# Designing an antibody Fv against a VOC family protein

The target is a vicinal oxygen chelate (VOC) family protein from Phycisphaerae, possibly one domain of a longer chain. Its binding site is mostly loops, with contributions from strands and a helix.

Target sequence: MKCTHIALQVRDIDRTIAFYERYCGMRVIHERKDAFRVVWLGWGEDPPRFALVLLGKDYQENRPPEYQHIGLAVDSRAEVDEIAARARSHGLEVIWPPQDAGPIVGYFCGLRDPDGNMIEFSYGQRLG

Starting Fv: VH: QVQLQQSGPELVRPGASVKMSCKASGYISAGSTAHWVKQRPGQALEWIGMIFPAKDVVTLNQKFRGKATLNVDKSSNTAYMQLSSLTSEDSAVYYCARKYDHTDYWGQGTTLTVSS VL: DIQMTQSPASLSASVGETVTITCRASENIENALTWYQQKQGKSPQLLVYNANNLAEGVPSRFSGSGSGTQFSLKINSLQPEDFGGYFCQHNYSALHTFGGGTKLEVK

Predicted complex (target, then binder):
Amino acid sequence: MKCTHIALQVRDIDRTIAFYERYCGMRVIHERKDAFRVVWLGWGEDPPRFALVLLGKDYQENRPPEYQHIGLAVDSRAEVDEIAARARSHGLEVIWPPQDAGPIVGYFCGLRDPDGNMIEFSYGQRLG
Amino acid sequence: QVQLQQSGPELVRPGASVKMSCKASGYISAGSTAHWVKQRPGQALEWIGMIFPAKDVVTLNQKFRGKATLNVDKSSNTAYMQLSSLTSEDSAVYYCARKYDHTDYWGQGTTLTVSS
Amino acid sequence: DIQMTQSPASLSASVGETVTITCRASENIENALTWYQQKQGKSPQLLVYNANNLAEGVPSRFSGSGSGTQFSLKINSLQPEDFGGYFCQHNYSALHTFGGGTKLEVK
């Protein structure tokens, strides 16, 4: 069993695309325009192994709860630091500044996307 | 709409320990961090440290290592700070705060008096 | 550790005047600077985040500016409720250091 996608309903699909392109290295890999716009973001693998799906339907107030977040693995401590620096250069608050939290959590930082979803970027996190 | 209720004032002797609480109620945004701040009478604010409840990570100001211990009880949304080996230098008001996007919330403060 | 030097430590002004408080970081903190107001006997309240963004509910007579190592808080046309303490704090790294504070007093 593998996780193939997560779907998010978002306030502004183009703003969300820009966030995940800029900080997560994702790109649009598929798009549909029927009753509302749907966009698939991926890392350019062929075939794709995972997609973040964005739904351009009218967003109602939805406040992500305190403990909710999505974790992305990065390849180095330097990449964690670079993501934080890039966020600051674009005026985005770095909610979780880069920090070493030991072998289980690893070296990590965190940003909020345009809809308030918390995105963690970690190096060396042990998942099992 | 978030409220932070801190525990009441403490009067303690030198060498003792004290544990303060800060209970959060209302909506708490994703990734919110919990902070503790010291202020002696007429003095500047001094950052003690923070906890990332979603990550169970604590970061302390180096000055407070060995002095302060920070914890969170997730089931009650209550942050705790323990101060050990108390001296008169520890007499202060201690604030807790929750950091949010575009705003933050502060507790009312807990007064600690360390007296012979 | 990044140190924050705030000036002046004390400032006297009249209602209707414009004042500026400054904060200097010992190293580049980009825009990771926060301003707080603290009335006597009360907890701090957020005024400005990311150097120049007003917090929700803060009057437009407050403005923050600066980046890198030099930052300012400007209060136009002082009101009676503006007198009190002001503090800067950085959140550039995991350590969040405060400046020494400024007391703004009525002349």
């Amino acid at each position: 069993m593998k996780c193939t996608h997560i779907a998010l309903q978002v306030r502004d699909i183009d703003r969300t695309i820009a966030f995940y392109e800029r900080y997560c290295g994702m790109r649009v890999i598929h798009e549909r325009k029927d009753a509302f716009r749907v966009v698939w973001l991926g890392w350019g693998e062929d075939p794709p192994r995972f997609a973040l799906v964005l739904l351009g339907k009218d967003y109602q107030e939805n406040r992500p709860p305190e403990y909710q977040h999505i974790g992305l693995a990065v390849d180095s401590r330097a990449e964690v630091d670079e993501i934080a620096a890039r966020a600051r250069s674009h005026g985005l608050e770095v909610i979780w500044p880069p920090q070493d939290a030991g072998p289980i959590v690893g070296y990590f930082c965190g940003l909020r996307d345009p809809d308030g979803n918390m995105i963690e970027f970690s190096y060396g996190q042990r998942l099992g | 709409q978030v409220q932070l209720q801190q525990s009441g004032p403490e009067l303690v002797r030198p060498g003792a320990s004290v544990k303060m609480s800060c209970k959060a109620s209302g909506y708490i945004s994703a990734g919110s961090t919990a902070h503790w701040v010291k202020q002696r009478p007429g003095q500047a604010l001094e950052w003690i440290g923070m906890i990332f409840p979603a990550k169970d990570v604590v970061t302390l100001n180096q000055k407070f290592r060995g002095k302060a211990t920070l914890n969170v009880d997730k089931s009650s949304n209550t942050a705790y700070m323990q101060l050990s080996s108390l001296t008169s230098e520890d007499s202060a008001v201690y604030y807790c705060a929750r950091k949010y996007d575009h705003t933050d919330y502060w507790g009312q403060g807990t007064t600690l008096t360390v007296s012979s | 550790d990044i140190q924050m030097t705030q000036s002046p430590a004390s400032l006297s002004a009249s209602v209707g005047e414009t004042v500026t408080i400054t904060c200097r970081a010992s190293e580049n903190i980009e825009n990771a600077l926060t301003w707080y107001q603290q009335k006597q006997g009360k907890s701090p309240q957020l005024l400005v985040y990311n150097a120049n963004n007003l917090a929700e509910g803060v009057p437009s007579r407050f403005s923050g500016s600066g980046s890198g190592t030099q930052f300012s808080l400007k209060i136009n046309s002082l009101q009676p409720e503006d007198f009190g303490g002001y503090f800067c704090q950085h959140n550039y790294s995991a350590l969040h250091t405060f400046g020494g504070g400024t007391k703004l007093e009525v002349k």

Binder residues carry the prefix HC (heavy chain) or LC (light chain), and unprefixed residues belong to the target. Numbering is sequential along each chain. All structures and binding effects are computational predictions, not experimental measurements.

Initially, HC CDR-H1 lies along the Arg63–Glu66 loop, HC CDR-H2 covers Tyr67, Trp96 and Phe108, and the LC reaches Arg88 and Gln99. Each variant is made from, and compared with, the running best, beginning with this design.

## HC V57A

HC V57A, in CDR-H2, is predicted to weaken binding. Valine rests against Ala101 and Phe108, whereas alanine only grazes Ala101. The shorter side chain probably leaves this hydrophobic patch underfilled, and valine stays.

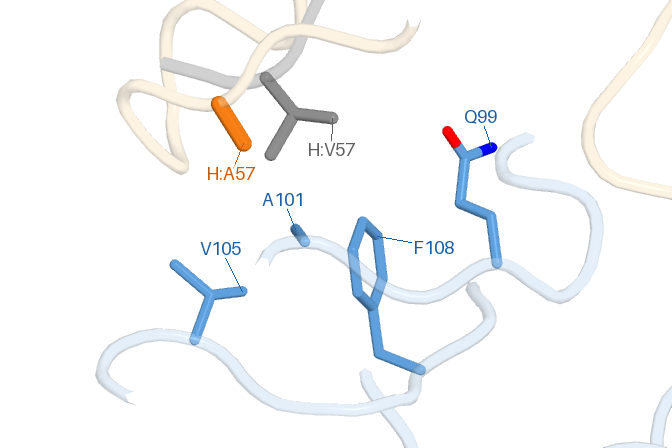
HC V57A near Ala101 and Phe108, with the old side chain gray, the new one orange and target residues blue. These views use one predicted model apiece and draw its polar contacts as dashes; a bond that most other predictions lack is treated as absent in the text.

## LC A94V

With LC A94V, in CDR-L3, the Fv is predicted to bind far worse. Alanine sits against Gln99, but the variant cannot be placed reliably on the target. Valine's branching close to the backbone may crowd this spot, so alanine remains.

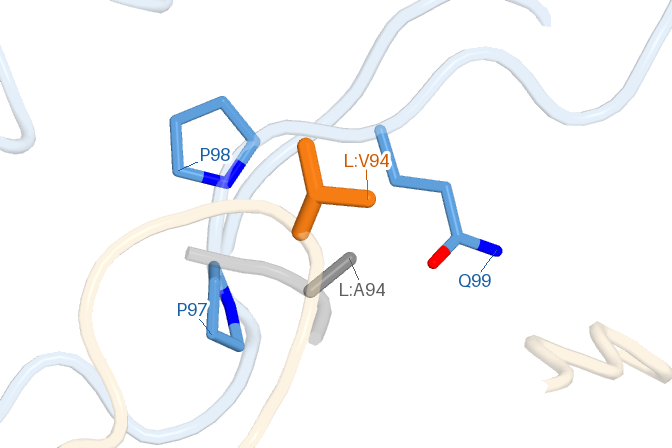
LC A94V beside Pro97, Pro98 and Gln99, overlaid on the earlier pose.

## HC Y27I and HC S29Y

Pairing HC Y27I with HC S29Y in CDR-H1 is predicted to diminish binding sharply. HC Tyr27 lies against Arg63 and Pro64 and hydrogen-bonds to the Pro64 backbone, while HC Ser29 hydrogen-bonds to Arg112. No dependable binding mode emerges for the variant. Losing a hydroxyl at HC 27 or adding bulk at HC 29 could be responsible, and neither substitution is kept.

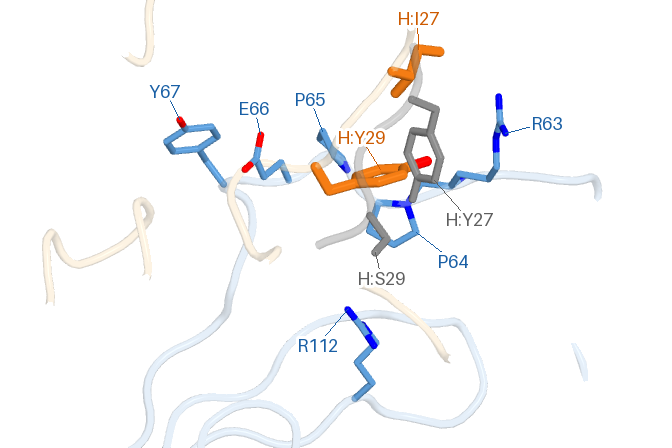
HC Y27I and HC S29Y near Arg63, Pro64 and Arg112, overlaid on the earlier pose.

## HC R98K and HC H102G

Together, HC R98K and HC H102G in CDR-H3 are predicted to strengthen binding. Lysine preserves arginine's salt bridge with Glu66. HC His102 has no persistent target contact, but glycine forms a backbone hydrogen bond to Glu93, perhaps because its flexibility lets the loop approach. Their contributions cannot be separated, and both enter the running best.

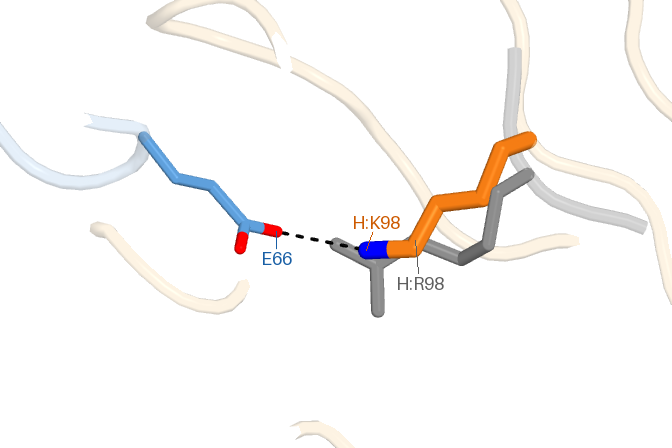
HC R98K beside Glu66.

## HC A30P and HC K99T

A large loss of binding is predicted for HC A30P (CDR-H1) with HC K99T (CDR-H3). HC Ala30 rests on Pro64 and hydrogen-bonds through its backbone to Arg112, which HC Lys99 merely brushes. The variant's placement is uncertain. Proline restricts the backbone and may distort CDR-H1, although threonine could contribute. Both are dropped.

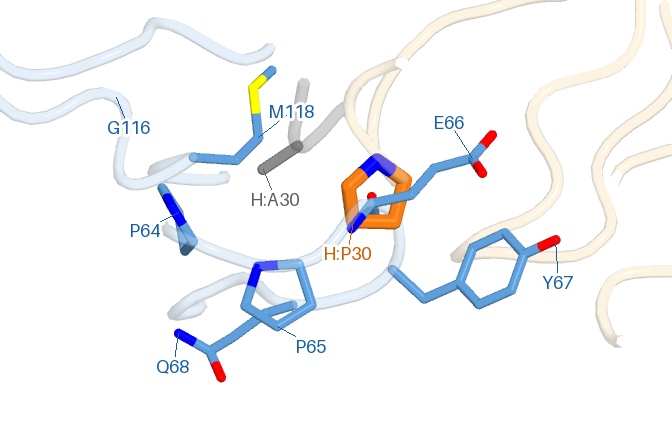
HC A30P near Pro64, Glu66 and Met118, overlaid on the earlier pose.

## HC A30S and HC G31A

HC A30S with HC G31A is predicted to weaken binding greatly, leaving no credible model of the complex. In the running best, HC Ala30 meets Pro64 and Arg112, and the HC Gly31 backbone hydrogen-bonds to Trp96 and the Glu66 backbone. Such a close approach may leave little room for even an added hydroxyl or methyl group. The original pair stays.

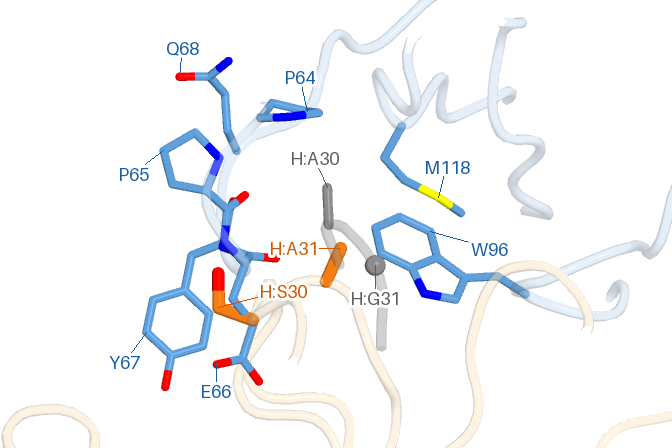
HC A30S and HC G31A near Pro64, Glu66 and Trp96, overlaid on the earlier pose.

## HC S29T and HC F52Y

Combining HC S29T (CDR-H1) with HC F52Y (CDR-H2) is predicted to leave binding about the same. Threonine leans on Arg63, where serine only skims Glu66 and Arg112. Tyrosine keeps phenylalanine's packing with Trp96 and Gln99 and adds a hydrogen bond to Gln99, but gives up Phe108. HC Tyr27 also loses its bond to Pro64. Gains and losses may cancel, and the running best stands.

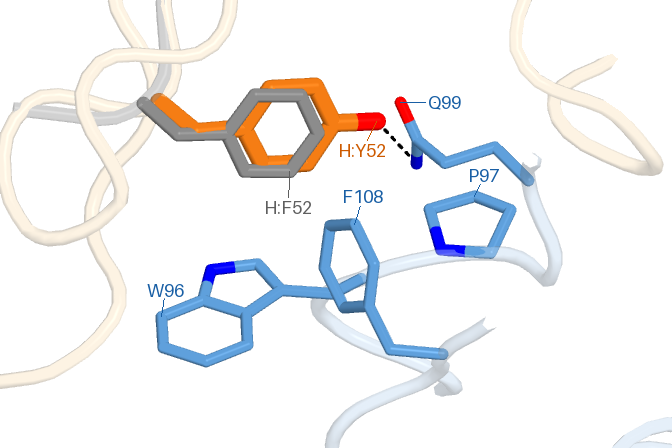
HC F52Y among Trp96, Gln99 and Phe108.

## HC F52H

The HC F52H variant is predicted to bind worse. Histidine retains contact with Trp96 and Phe108 but loses Gln99. Its polar ring is probably a poorer partner for these hydrophobic side chains, and it is not adopted.

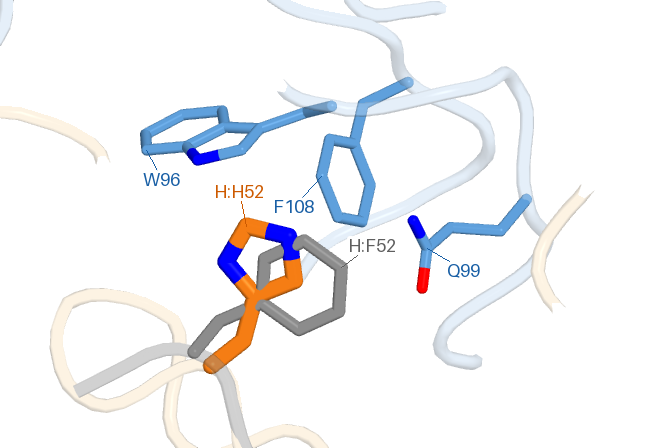
HC F52H among Trp96, Gln99 and Phe108.

## HC Y27L and HC A30K

HC Y27L plus HC A30K is predicted to diminish binding severely, and no trustworthy pose results. Leucine cannot reproduce tyrosine's side-chain hydrogen bonding to the Arg63 and Pro64 backbone. Lysine puts a long, positive side chain where alanine fits beside Pro64 and the positive Arg112. Either could disrupt CDR-H1, and both are discarded.

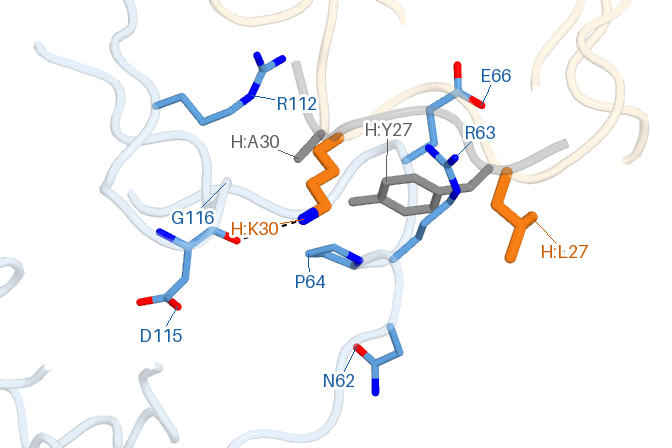
HC Y27L and HC A30K near Arg63, Pro64 and Arg112.

## HC T33S and LC A94M

Weaker binding is predicted for HC T33S (CDR-H1) with LC A94M. Serine loses threonine's faint contact with Trp96, while methionine, like alanine, lies against Gln99. Elsewhere, HC Val57 trades Ala101 for Phe108, HC Lys55 loses packing with Glu120, and HC Thr59 loses its hydrogen bond to Gln99. This suggests that CDR-H2 shifts unfavorably, and neither substitution carries forward.

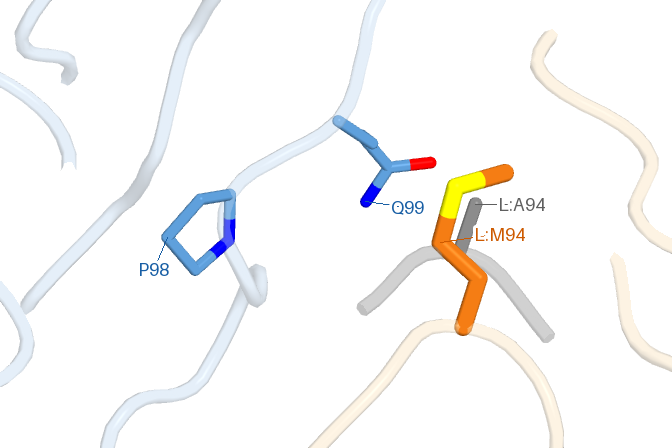
LC A94M beside Pro98 and Gln99.

## HC Y27W and HC S32D

In CDR-H1, HC Y27W with HC S32D is predicted to weaken binding. Tryptophan still meets Arg63 but lacks tyrosine's hydrogen bonds to the target backbone. Aspartate replaces serine's hydrogen bond to Glu66 with a contact between like charges. The HC Lys98–Glu66 salt bridge disappears, LC packing with Ala85 and Arg88 loosens, and HC Asp104 approaches the negative Glu93. Repulsion plausibly contributes, and the pair is set aside.

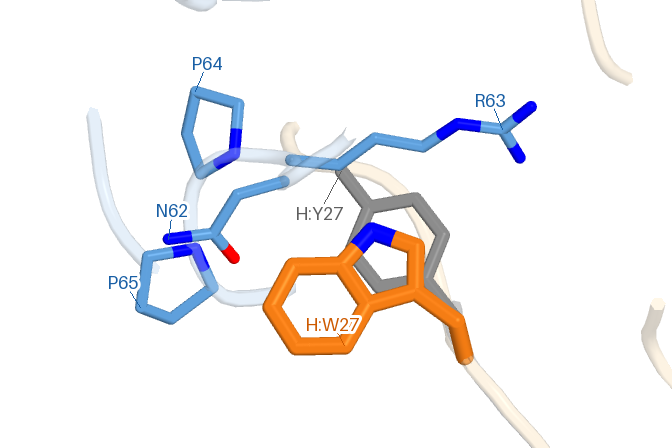
HC Y27W beside Arg63 and Pro64.

## HC F52M

HC F52M is predicted to boost binding. Methionine stays against Trp96 and Phe108, although its position loses contact with Gln99 and HC Thr59 no longer hydrogen-bonds there. The contacts alone do not explain the gain. Histidine has the same partners yet fares worse, so a flexible, nonpolar side chain may simply fit better. This variant becomes the running best.

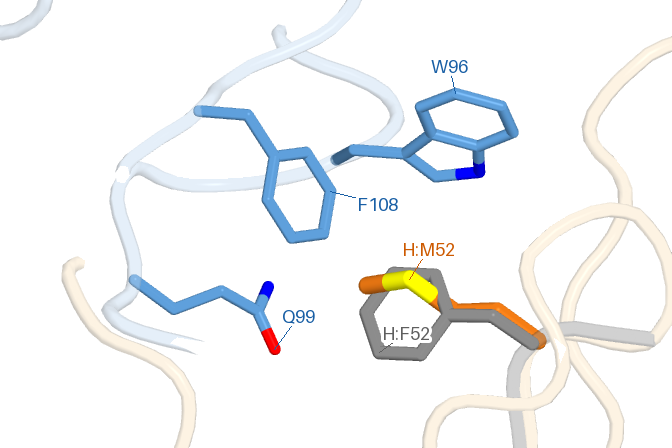
HC F52M among Trp96, Gln99 and Phe108.

## LC Y92G

Predicted binding is essentially unchanged by LC Y92G, in CDR-L3. Tyrosine lies against Arg88 and hydrogen-bonds to it through the backbone, whereas glycine only brushes Arg88, Pro97 and Pro98. HC Met52 gains packing with Gln99 and HC Thr59 recovers its bond to it, which may compensate. Tyrosine is retained.

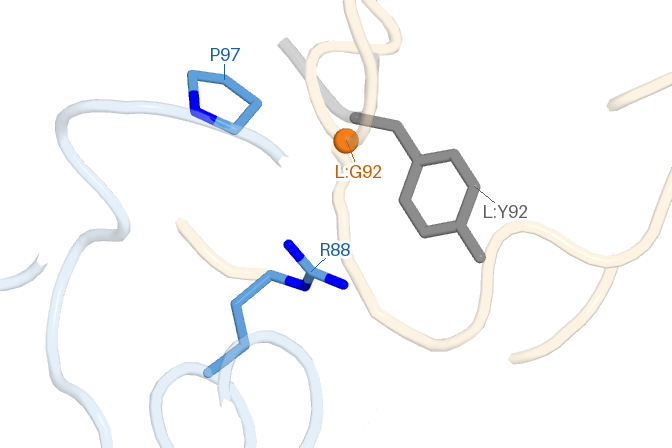
LC Y92G near Arg88 and Pro97.

## HC Y100N and LC N50S

With HC Y100N (CDR-H3) and LC N50S (CDR-L2), the Fv is predicted to bind better. HC 100 makes only glancing contact with Glu93 and Arg112, before and after. LC Asn50 hydrogen-bonds to the Leu92 backbone, while serine just grazes Glu93. Elsewhere, framework HC Asn77 gains a hydrogen bond to Tyr67. The local contacts do not explain the improvement, though smaller side chains may let the Fv settle differently. Both join the running best.

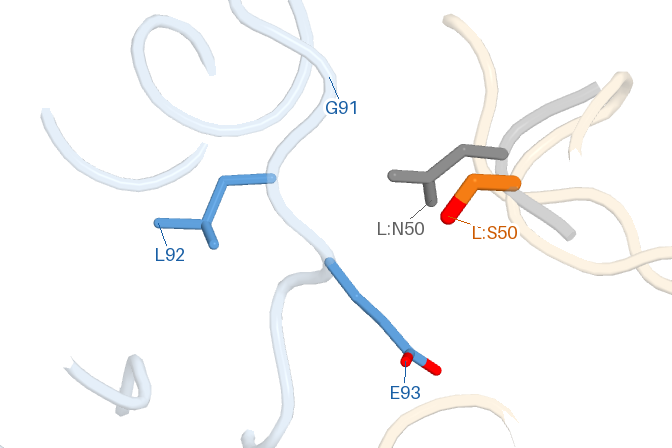
LC N50S near Leu92 and Glu93.

## HC K55F and HC G102R

HC K55F (CDR-H2) with HC G102R is predicted to diminish binding. Phenylalanine keeps lysine's contacts with His69, Trp96, Phe108 and Glu120 and adds Val105, but cannot form the Glu120 salt bridge. Arginine, despite its complementary charge, hardly reaches Glu93 and loses glycine's backbone hydrogen bond. HC Ala30 gains Met118, but HC Ala54, HC Val57 and HC Asn77 lose interactions. Added packing apparently cannot offset these losses, so neither substitution is kept.

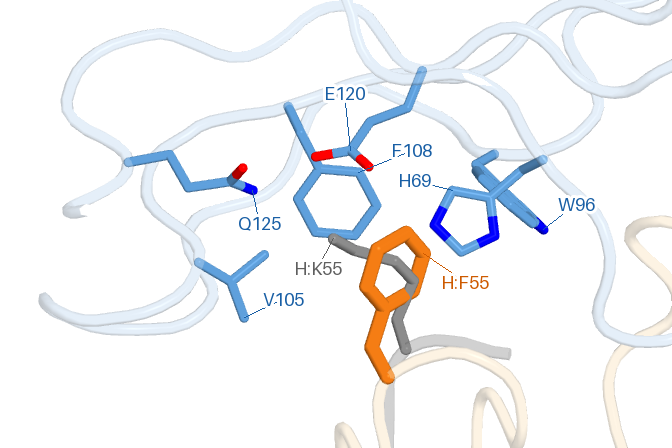
HC K55F among His69, Trp96, Val105, Phe108 and Glu120.

## LC A32G

LC A32G, in CDR-L1, is predicted to weaken binding. Alanine rests against Arg88, whereas glycine makes no lasting contact, and the LC Glu30–Arg88 salt bridge also disappears. The methyl group probably helps hold this arrangement together, so alanine stays.

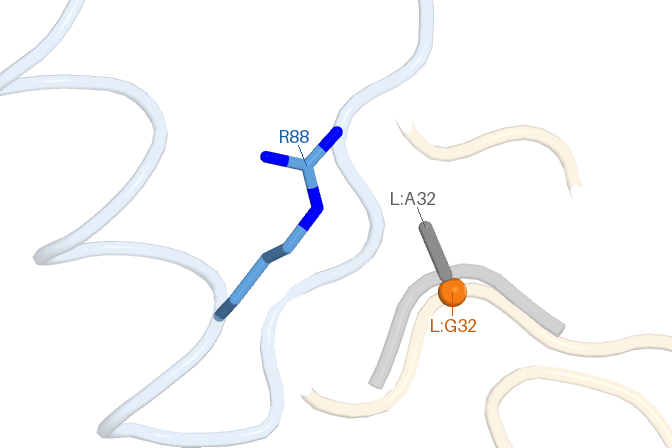
LC A32G beside Arg88.

## The resulting design

The best design carries HC F52M, HC R98K, HC Y100N, HC H102G and LC N50S. It is predicted to bind far better than the starting Fv, with a confidently modelled interface.

Final Fv: VH: QVQLQQSGPELVRPGASVKMSCKASGYISAGSTAHWVKQRPGQALEWIGMIMPAKDVVTLNQKFRGKATLNVDKSSNTAYMQLSSLTSEDSAVYYCAKKNDGTDYWGQGTTLTVSS VL: DIQMTQSPASLSASVGETVTITCRASENIENALTWYQQKQGKSPQLLVYSANNLAEGVPSRFSGSGSGTQFSLKINSLQPEDFGGYFCQHNYSALHTFGGGTKLEVK

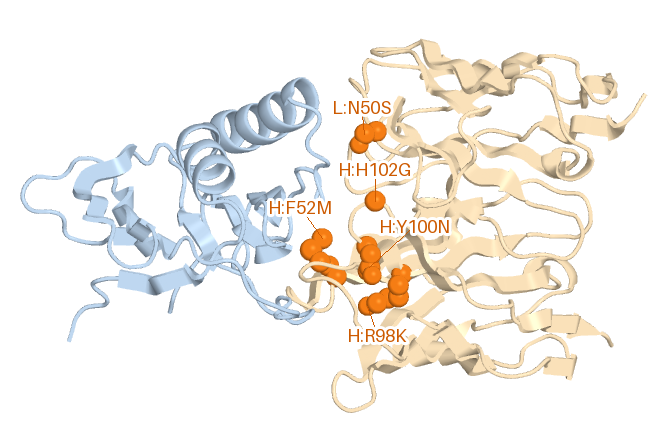
The final complex, with the target pale blue, the binder pale orange and side chains that differ from the start as orange spheres.

## What the predictions favor

Along the Arg63–Glu66 loop, the predictions favor hydrogen-bonding HC Tyr27 and small HC Ala30 and HC Gly31. Every variant altering these positions fares worse, though always with paired substitutions.

Around Trp96, Ala101 and Phe108, they favor nonpolar side chains: flexible methionine at HC 52, and valine over alanine at HC 57. Charges are best matched, with HC Lys55 facing Glu120, HC Lys98 facing Glu66 and LC Glu30 facing Arg88. HC Gly102 offers its backbone to Glu93. Alanine suits LC 32 beside Arg88 and LC 94 beside Gln99, while the ring of LC Tyr92 appears dispensable.

The predictions argue against crowding CDR-H1, placing an acidic residue beside Glu66, putting histidine at HC 52 or valine at LC 94, and trading polar interactions for extra bulk.